# A minibinder interface on a DUF1349 domain-containing protein

The target was a DUF1349 domain-containing protein from Actinomycetes, possibly one domain of a longer chain, and its binder was a 70-residue miniprotein.

Target sequence: MSHESAATDVPALPPLRWTGEDGDAHFDPDTSRLTLVSASGVDWTNDAFGAEHQHNATALAFEAPDEFTFSARVSVVGQRSTFDAGALAIWADRDHWAKLCFEFSPQAQAMVVSVVTADGFSDDANSSVVEADAVYLRLTRIGSGWAFHESRDGATWHFVRQFRMTFPEPPLVGFLAQAPMGAACTAVFDRIAFALTVPHDLRDGT

Starting binder: MDRDYEDLTDEELVRRFRYLRSRMGLDLTAPMMAILGAMFRRPAFAGNREFYGRYFSDEQIERLTDALRR

Computed backbone of the complex, before any changes:
Amino acid sequence: MSHESAATDVPALPPLRWTGEDGDAHFDPDTSRLTLVSASGVDWTNDAFGAEHQHNATALAFEAPDEFTFSARVSVVGQRSTFDAGALAIWADRDHWAKLCFEFSPQAQAMVVSVVTADGFSDDANSSVVEADAVYLRLTRIGSGWAFHESRDGATWHFVRQFRMTFPEPPLVGFLAQAPMGAACTAVFDRIAFALTVPHDLRDGT
Amino acid sequence: MDRDYEDLTDEELVRRFRYLRSRMGLDLTAPMMAILGAMFRRPAFAGNREFYGRYFSDEQIERLTDALRR
Repeated sequence: MSHESAATDVPALPPLRWTGEDGDAHFDPDTSRLTLVSASGVDWTNDAFGAEHQHNATALAFEAPDEFTFSARVSVVGQRSTFDAGALAIWADRDHWAKLCFEFSPQAQAMVVSVVTADGFSDDANSSVVEADAVYLRLTRIGSGWAFHESRDGATWHFVRQFRMTFPEPPLVGFLAQAPMGAACTAVFDRIAFALTVPHDLRDGT
Repeated sequence: MDRDYEDLTDEELVRRFRYLRSRMGLDLTAPMMAILGAMFRRPAFAGNREFYGRYFSDEQIERLTDALRR
């Protein structure tokens, strides 16, 4: 008898799979909304100061082409615990990953936060406070170069950061929900877009 | 509403504390006070000055003890 979970397909995207353990995802074709429910106490963390690393969160992700743009509007349902987040994520292994998060801060503010981990070392950055219930997040890949953007309206894109990352195997790119402190975090992704094109200019708002 | 820390095992609770320290240090923000409050109610951590002394000064431990009894 098979206890295989059903594959979660999103029509706009290449085939999806989990980066780690099978997670909890549901795609509603009527609304084009993807919902991920995290386990309690999960994150991706490489601590630069010697604390415990962890990679017990799991992302629902596709194999990344060499050149593409991928975006979604992200929201979190219900009350948020500190560091609850929905995120767009890049995963190759525990030493090479990144995430662009709509994250709840220790000051009880929703924020855009990003982490880039290369060769086991993480570079964390706070970006903007988001005073709305949702924010658009975007990843762009151009070979070994990557860029993160955020947007309030899905039309004007504010530059967050640019970085280089190379991988021994093609990385996975997709959706992550995390709840490092609290119970499950329910992240909703809609307005999902994927194209094999990239912005002409990473900094001019397009 | 946040989940109550009371349902966690002692190990899970300590892991939350260490995680919070790694992300934001030992500042006594609301999330840190919530987890310290839960720890103070556990036999394994109530009055455990050896555990808390690894992270806090004696003065800080005294202040935390007073604050968390309220």

All structures and binding outcomes here were computed rather than measured.

The site consisted mostly of loops, alongside strand residues such as F83 and E103. In the starting model, the binder's first helix laid R16, Y19 and L20 against target M181, while its R23 formed salt bridges with target D43 and E103. Each design was compared with the parent sequence, the best obtained up to that point.

## The N-terminal loop and the later helices

The first design, M to A at position 1 with R to I at position 3, was predicted to gain considerable affinity. Binder M1 had only grazed target Q79, and R3 had no stable contact. The backbone of A1 now hydrogen-bonded to target S81, D84, A183 and A184, I3 packed against target G182 and A183, and binder D2 engaged Q79 and S81. The pair apparently anchored a loose terminus, and this became the parent sequence.

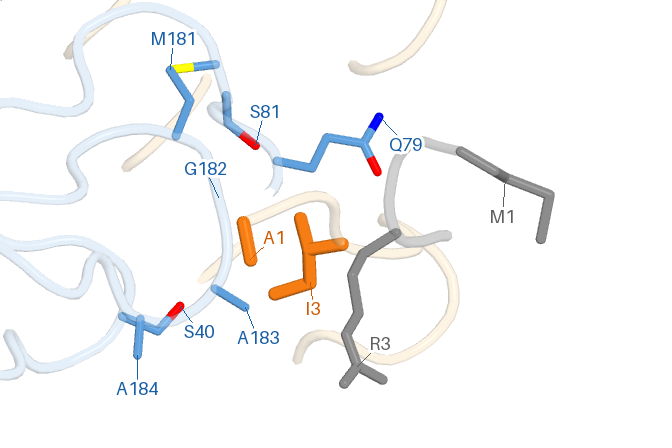
M to A at position 1 and R to I at position 3 near target S81 and A183, with old side chains gray, new ones orange and target residues blue. Each close-up shows one of several predicted models, with close polar atoms joined by dashes; the discussion ignores those that don't recur across predictions.

Combining A to M at position 1, I to R at position 3 and E to D at position 59 yielded a binder modelled to grip far less firmly. The terminal contacts disappeared. Position 59 had no steady contact in either form, suggesting that the reversions were responsible.

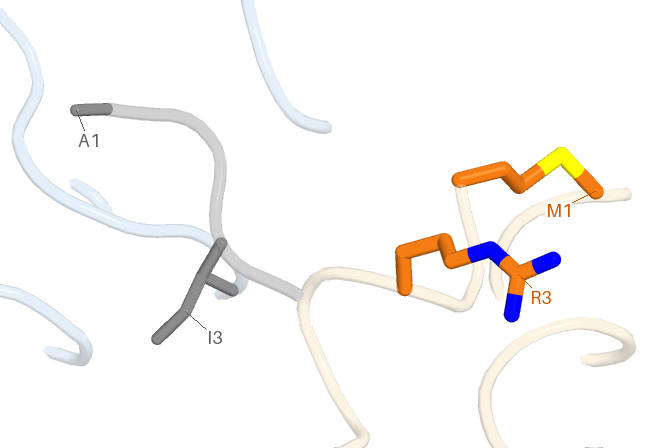
A to M at position 1 and I to R at position 3, with the old binder overlaid on the new pose.

With E to D at position 6 and R to E at position 54, the modelled design seemed no different as a binder. Neither position engaged the target before or after, and losing the hydrogen bond from binder D2 to target Q79 had no evident cost. The parent sequence stayed.

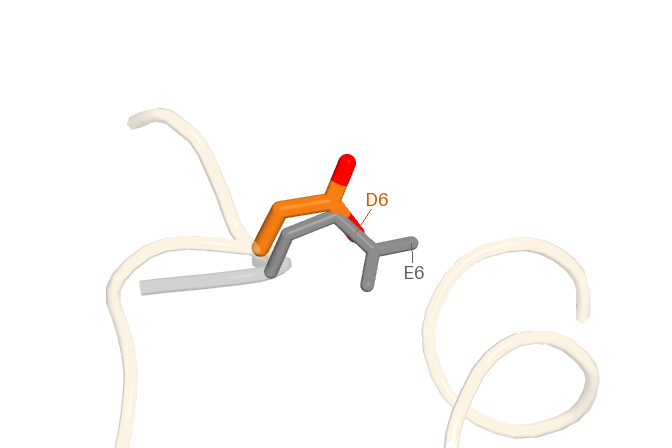
E to D at position 6, with no target residue close enough to draw.

When A to S at position 1, R to A at position 18 and I to A at position 35 were introduced, the target was predicted to find a much looser partner. No reliable pose emerged. The edits altered the terminal anchor and shortened side chains that had rested on target E52 and brushed target M181, but their effects could not be separated.

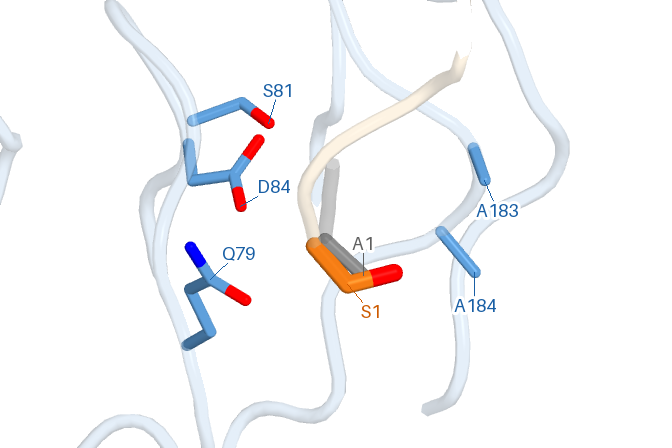
A to S at position 1, with target Q79, S81, D84, A183 and A184.

## The first helix and the terminal residues

The design with R to A at position 15 and R to I at position 21 was expected to keep the affinity of the parent sequence. Position 15 lost marginal contacts with target G41 and N56, and position 21 traded a salt bridge with target E52 for a glancing contact with F49. Both arginines appeared dispensable, although the edits were not retained.

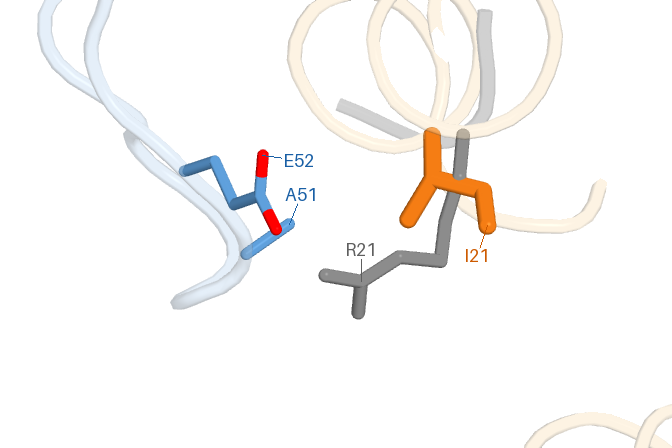
R to I at position 21, with target A51 and E52.

A to V at position 1 with L to D at position 20 gave a much weaker predicted grip. Binder V1 preserved the backbone hydrogen bonds but lacked alanine's packing against target A183. Binder D20 still lay against target M181, plausibly placing a charge where a nonpolar group was preferred, and binder R23 exchanged target D43 for D124. Either edit could have been responsible.

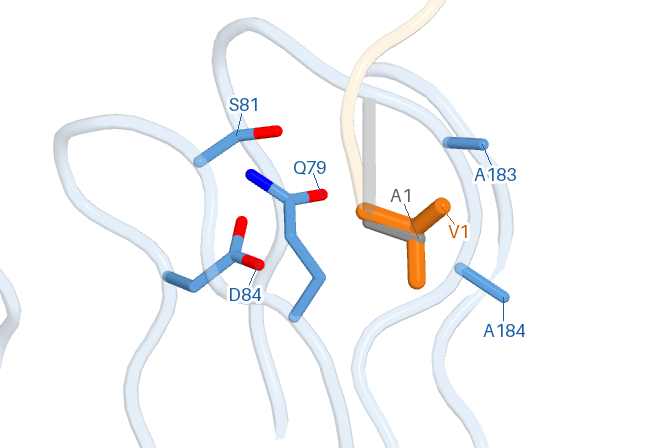
A to V at position 1, with target Q79, S81, D84, A183 and A184.

Carrying D to L at position 2, R to I at position 21 and M to L at position 39, the next design appeared stronger in the model. Binder L2 kept the packing against target Q79 but gave up the hydrogen bonds to Q79 and S81. Position 21 lost its salt bridge, and position 39 remained without steady contact. These changes did not explain the gain, but all three edits entered the parent sequence.

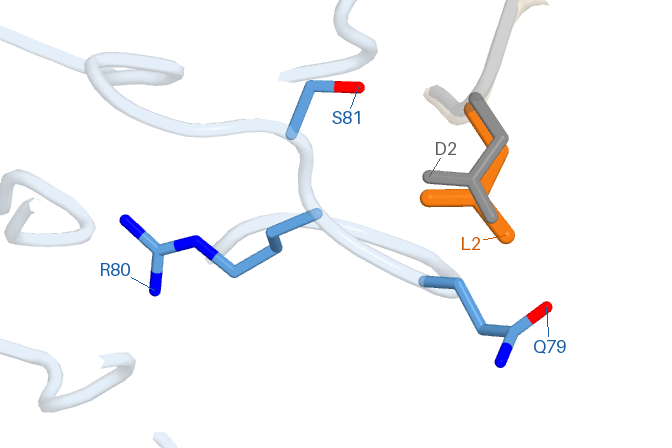
D to L at position 2, with target Q79, R80 and S81.

## The surface around target F83 and M181

Introducing R to Y at position 16, Y to R at position 19 and P to M at position 31 made a far looser predicted partner, with no dependable pose. Binder R16 had hydrogen-bonded to target S40 and the M181 backbone, Y19 had lain against F83, P180 and M181, and P31 had touched T82. Together the edits probably disrupted the centre of the interface.

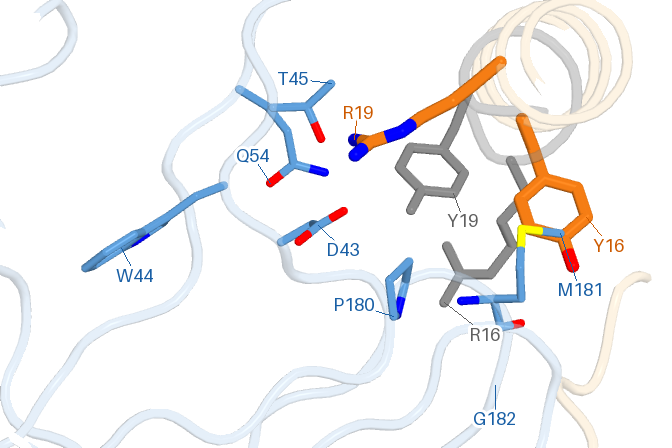
R to Y at position 16 and Y to R at position 19, overlaid on the earlier pose near target D43, P180 and M181.

R to E at position 54, alone, was predicted to lose much affinity. Neither residue engaged the target, yet binder M24, P31 and I35 lost packing against target F83, T82 and M181, respectively. The effect was presumably indirect, and the contacts did not explain why this edit had been tolerated earlier, alongside the position 6 edit in a different parent sequence.

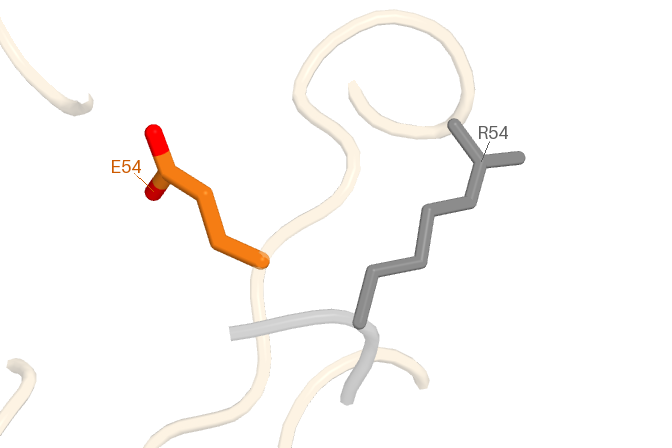
R to E at position 54, with the old binder overlaid on the new pose.

Y to L at position 19 yielded a binder computed to hold less firmly. Tyrosine had hydrogen-bonded to target D43 and packed against D43, F83, P180 and M181, whereas leucine reached only P180. This position therefore seemed to need more than hydrophobicity, favoring a broad ring with a polar tip.

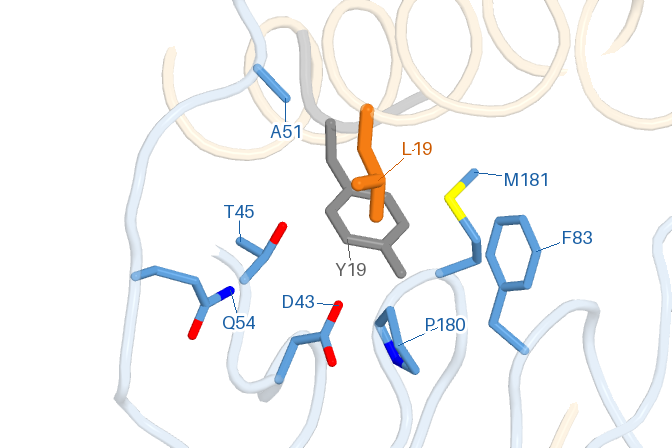
Y to L at position 19, with target D43, F83, P180 and M181.

Modelled with A to L at position 1 and M to K at position 24, the design seemed weaker. Binder L1 retained the terminal hydrogen bonds, while K24 left target F83 and P106 for F49, and binder R23 lost its bridge to target D43. A charged residue may have suited that nonpolar patch poorly, although this edit was not isolated.

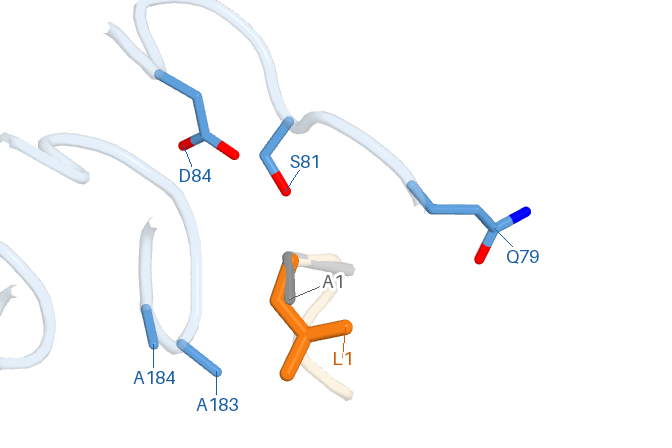
A to L at position 1, with target Q79, S81, D84, A183 and A184.

When L to D at position 2 was introduced alone, predicted binding was essentially unchanged. Aspartate still packed against target Q79 and restored the hydrogen bonds to Q79 and S81. Leucine stayed in the parent sequence, but evidently did not account for the earlier gain by itself.

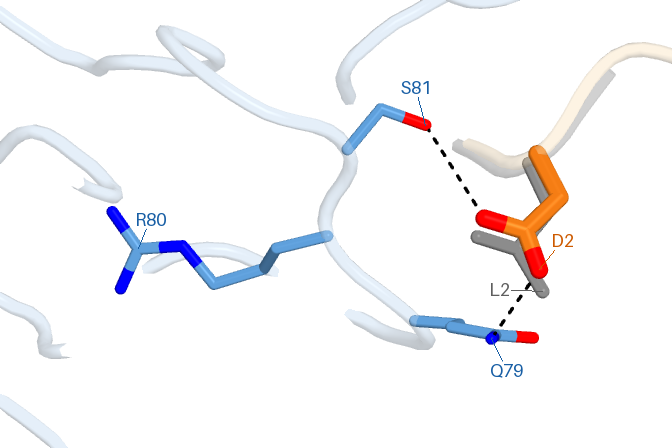
L to D at position 2, with target Q79, R80 and S81.

The design with M to F at position 24 was expected to lose substantial affinity. Its pose changed, and F24 lay against target L13, P14 and P15 instead of F83 and P106. The rigid ring possibly could not fit where flexible methionine had.

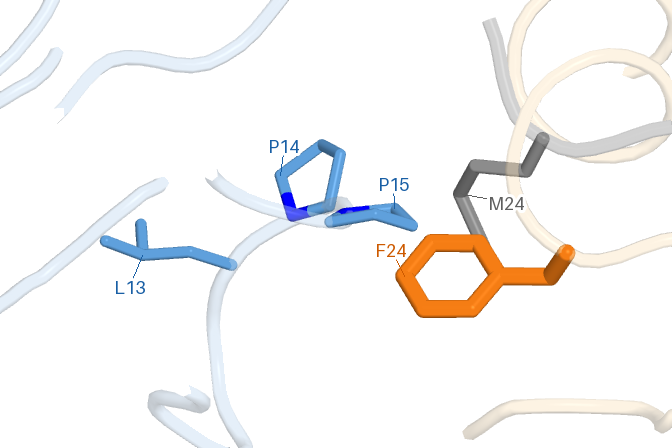
M to F at position 24, with the old binder overlaid on the new pose and target L13, P14 and P15.

## The binder's loops and the face of its first helix

L to I at position 2, Y to N at position 5 and R to L at position 18 together gave a far weaker predicted grip and no credible pose. The original residues had packed against target Q79, grazed M181 and formed a salt bridge with E52, respectively. Both designs that removed binder R18 had now fared badly, though each carried other edits.

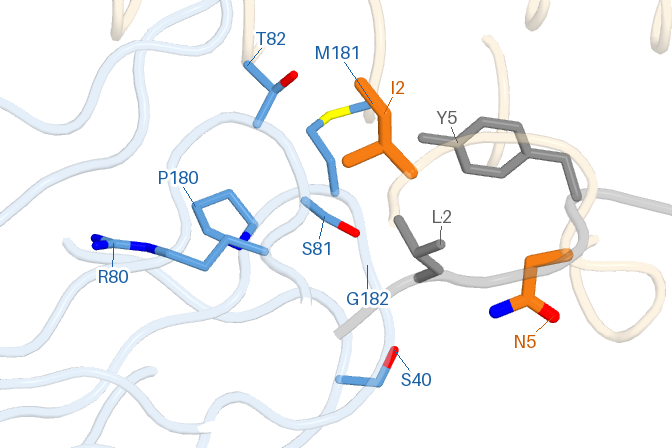
L to I at position 2 and Y to N at position 5, overlaid on the earlier pose near target S81, T82 and M181.

With R to I at position 16 and Y to V at position 19, the modelled binder seemed much weaker, and its placement was uncertain. Neither short, branched side chain could supply the former hydrogen bonds to target S40, D43 and M181, a likely reason for the decline.

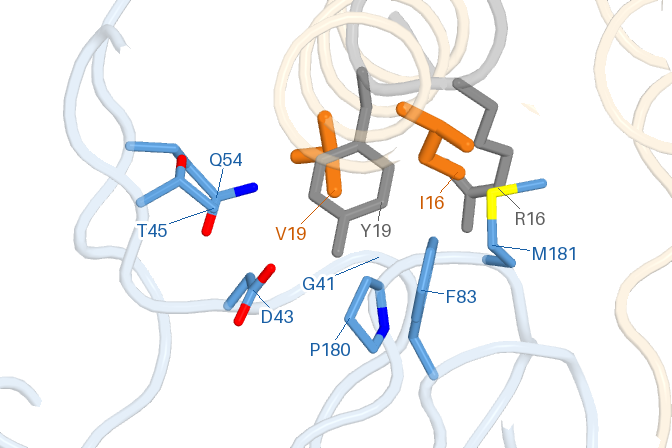
R to I at position 16 and Y to V at position 19, with target D43, F83, P180 and M181.

Introducing T to A at position 29 made a tighter predicted partner. Neither residue had steady contact with the target, but binder R23 gained a salt bridge with target D124. The loop edit may have subtly repositioned the preceding helix, and it joined the parent sequence.

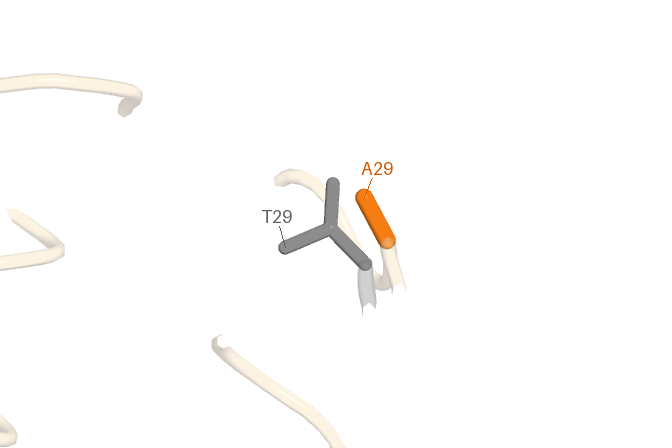
T to A at position 29, with no target residue close enough to draw.

L to I at position 20 was predicted to leave affinity about the same. Isoleucine kept the contact with target M181 but lost that with F83, suggesting some latitude in the shape of a nonpolar residue here. Leucine was retained.

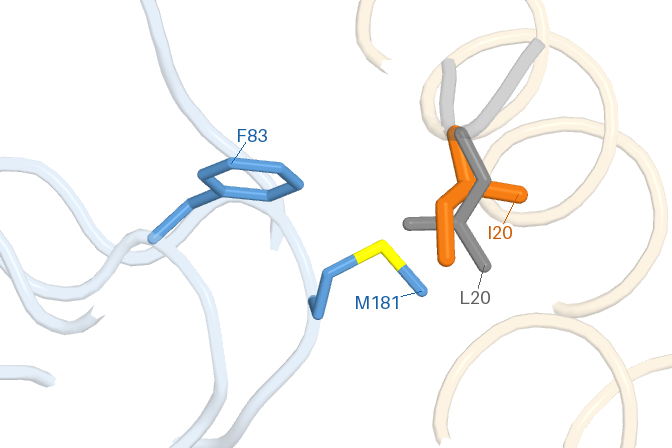
L to I at position 20, with target F83 and M181.

L to D at position 2 with I to R at position 3 yielded a binder expected to grip far less firmly. Both positions disengaged, and binder A1 lost hydrogen bonds to target S81, D84 and A183. Since aspartate alone had been tolerated, the result implicated position 3, where isoleucine apparently held the terminus against target G182 and A183.

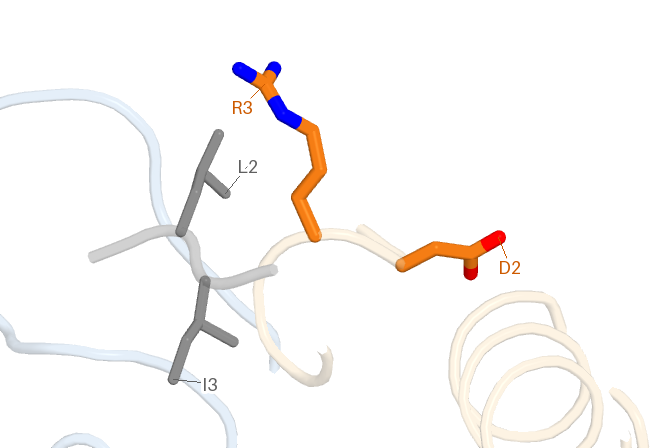
L to D at position 2 and I to R at position 3, with the old binder overlaid on the new pose.

## The interface as a whole

The best design was the one that introduced alanine at position 29. It differed from the start by A1, L2, I3, I21, A29 and L39, and had a confidently modelled interface and much stronger predicted binding.

Final binder: ALIDYEDLTDEELVRRFRYLISRMGLDLAAPMMAILGALFRRPAFAGNREFYGRYFSDEQIERLTDALRR

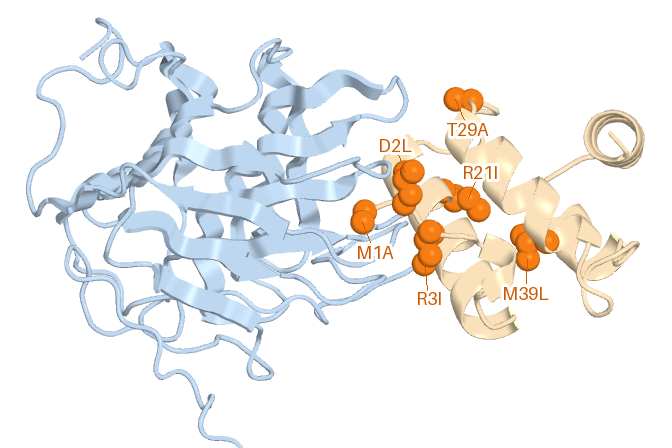
The final complex, with the target pale blue, the binder pale orange and side chains differing from the start as orange spheres.

The predictions favored an anchored binder N-terminus, with backbone hydrogen bonds from position 1 and nonpolar isoleucine at position 3 against target G182 and A183. Alanine fared best at position 1, although alternatives were never tested alone, and position 2 accepted leucine or aspartate. Along the first helix, they favored hydrogen-bonding R16 and aromatic Y19 around target M181, leucine or isoleucine at 20, positively charged R23 facing target D43, E103 and D124, and flexible, nonpolar M24 against target P106. Alanine was preferred to threonine in the following loop, at 29.

The predictions argued against arginine at binder position 3, smaller aliphatic residues at 19, phenylalanine at 24 and, depending on background, glutamate at 54. Charges at 20 or 24 and removal of R16 or R18 also accompanied weaker predicted binding, though only in combination with other edits.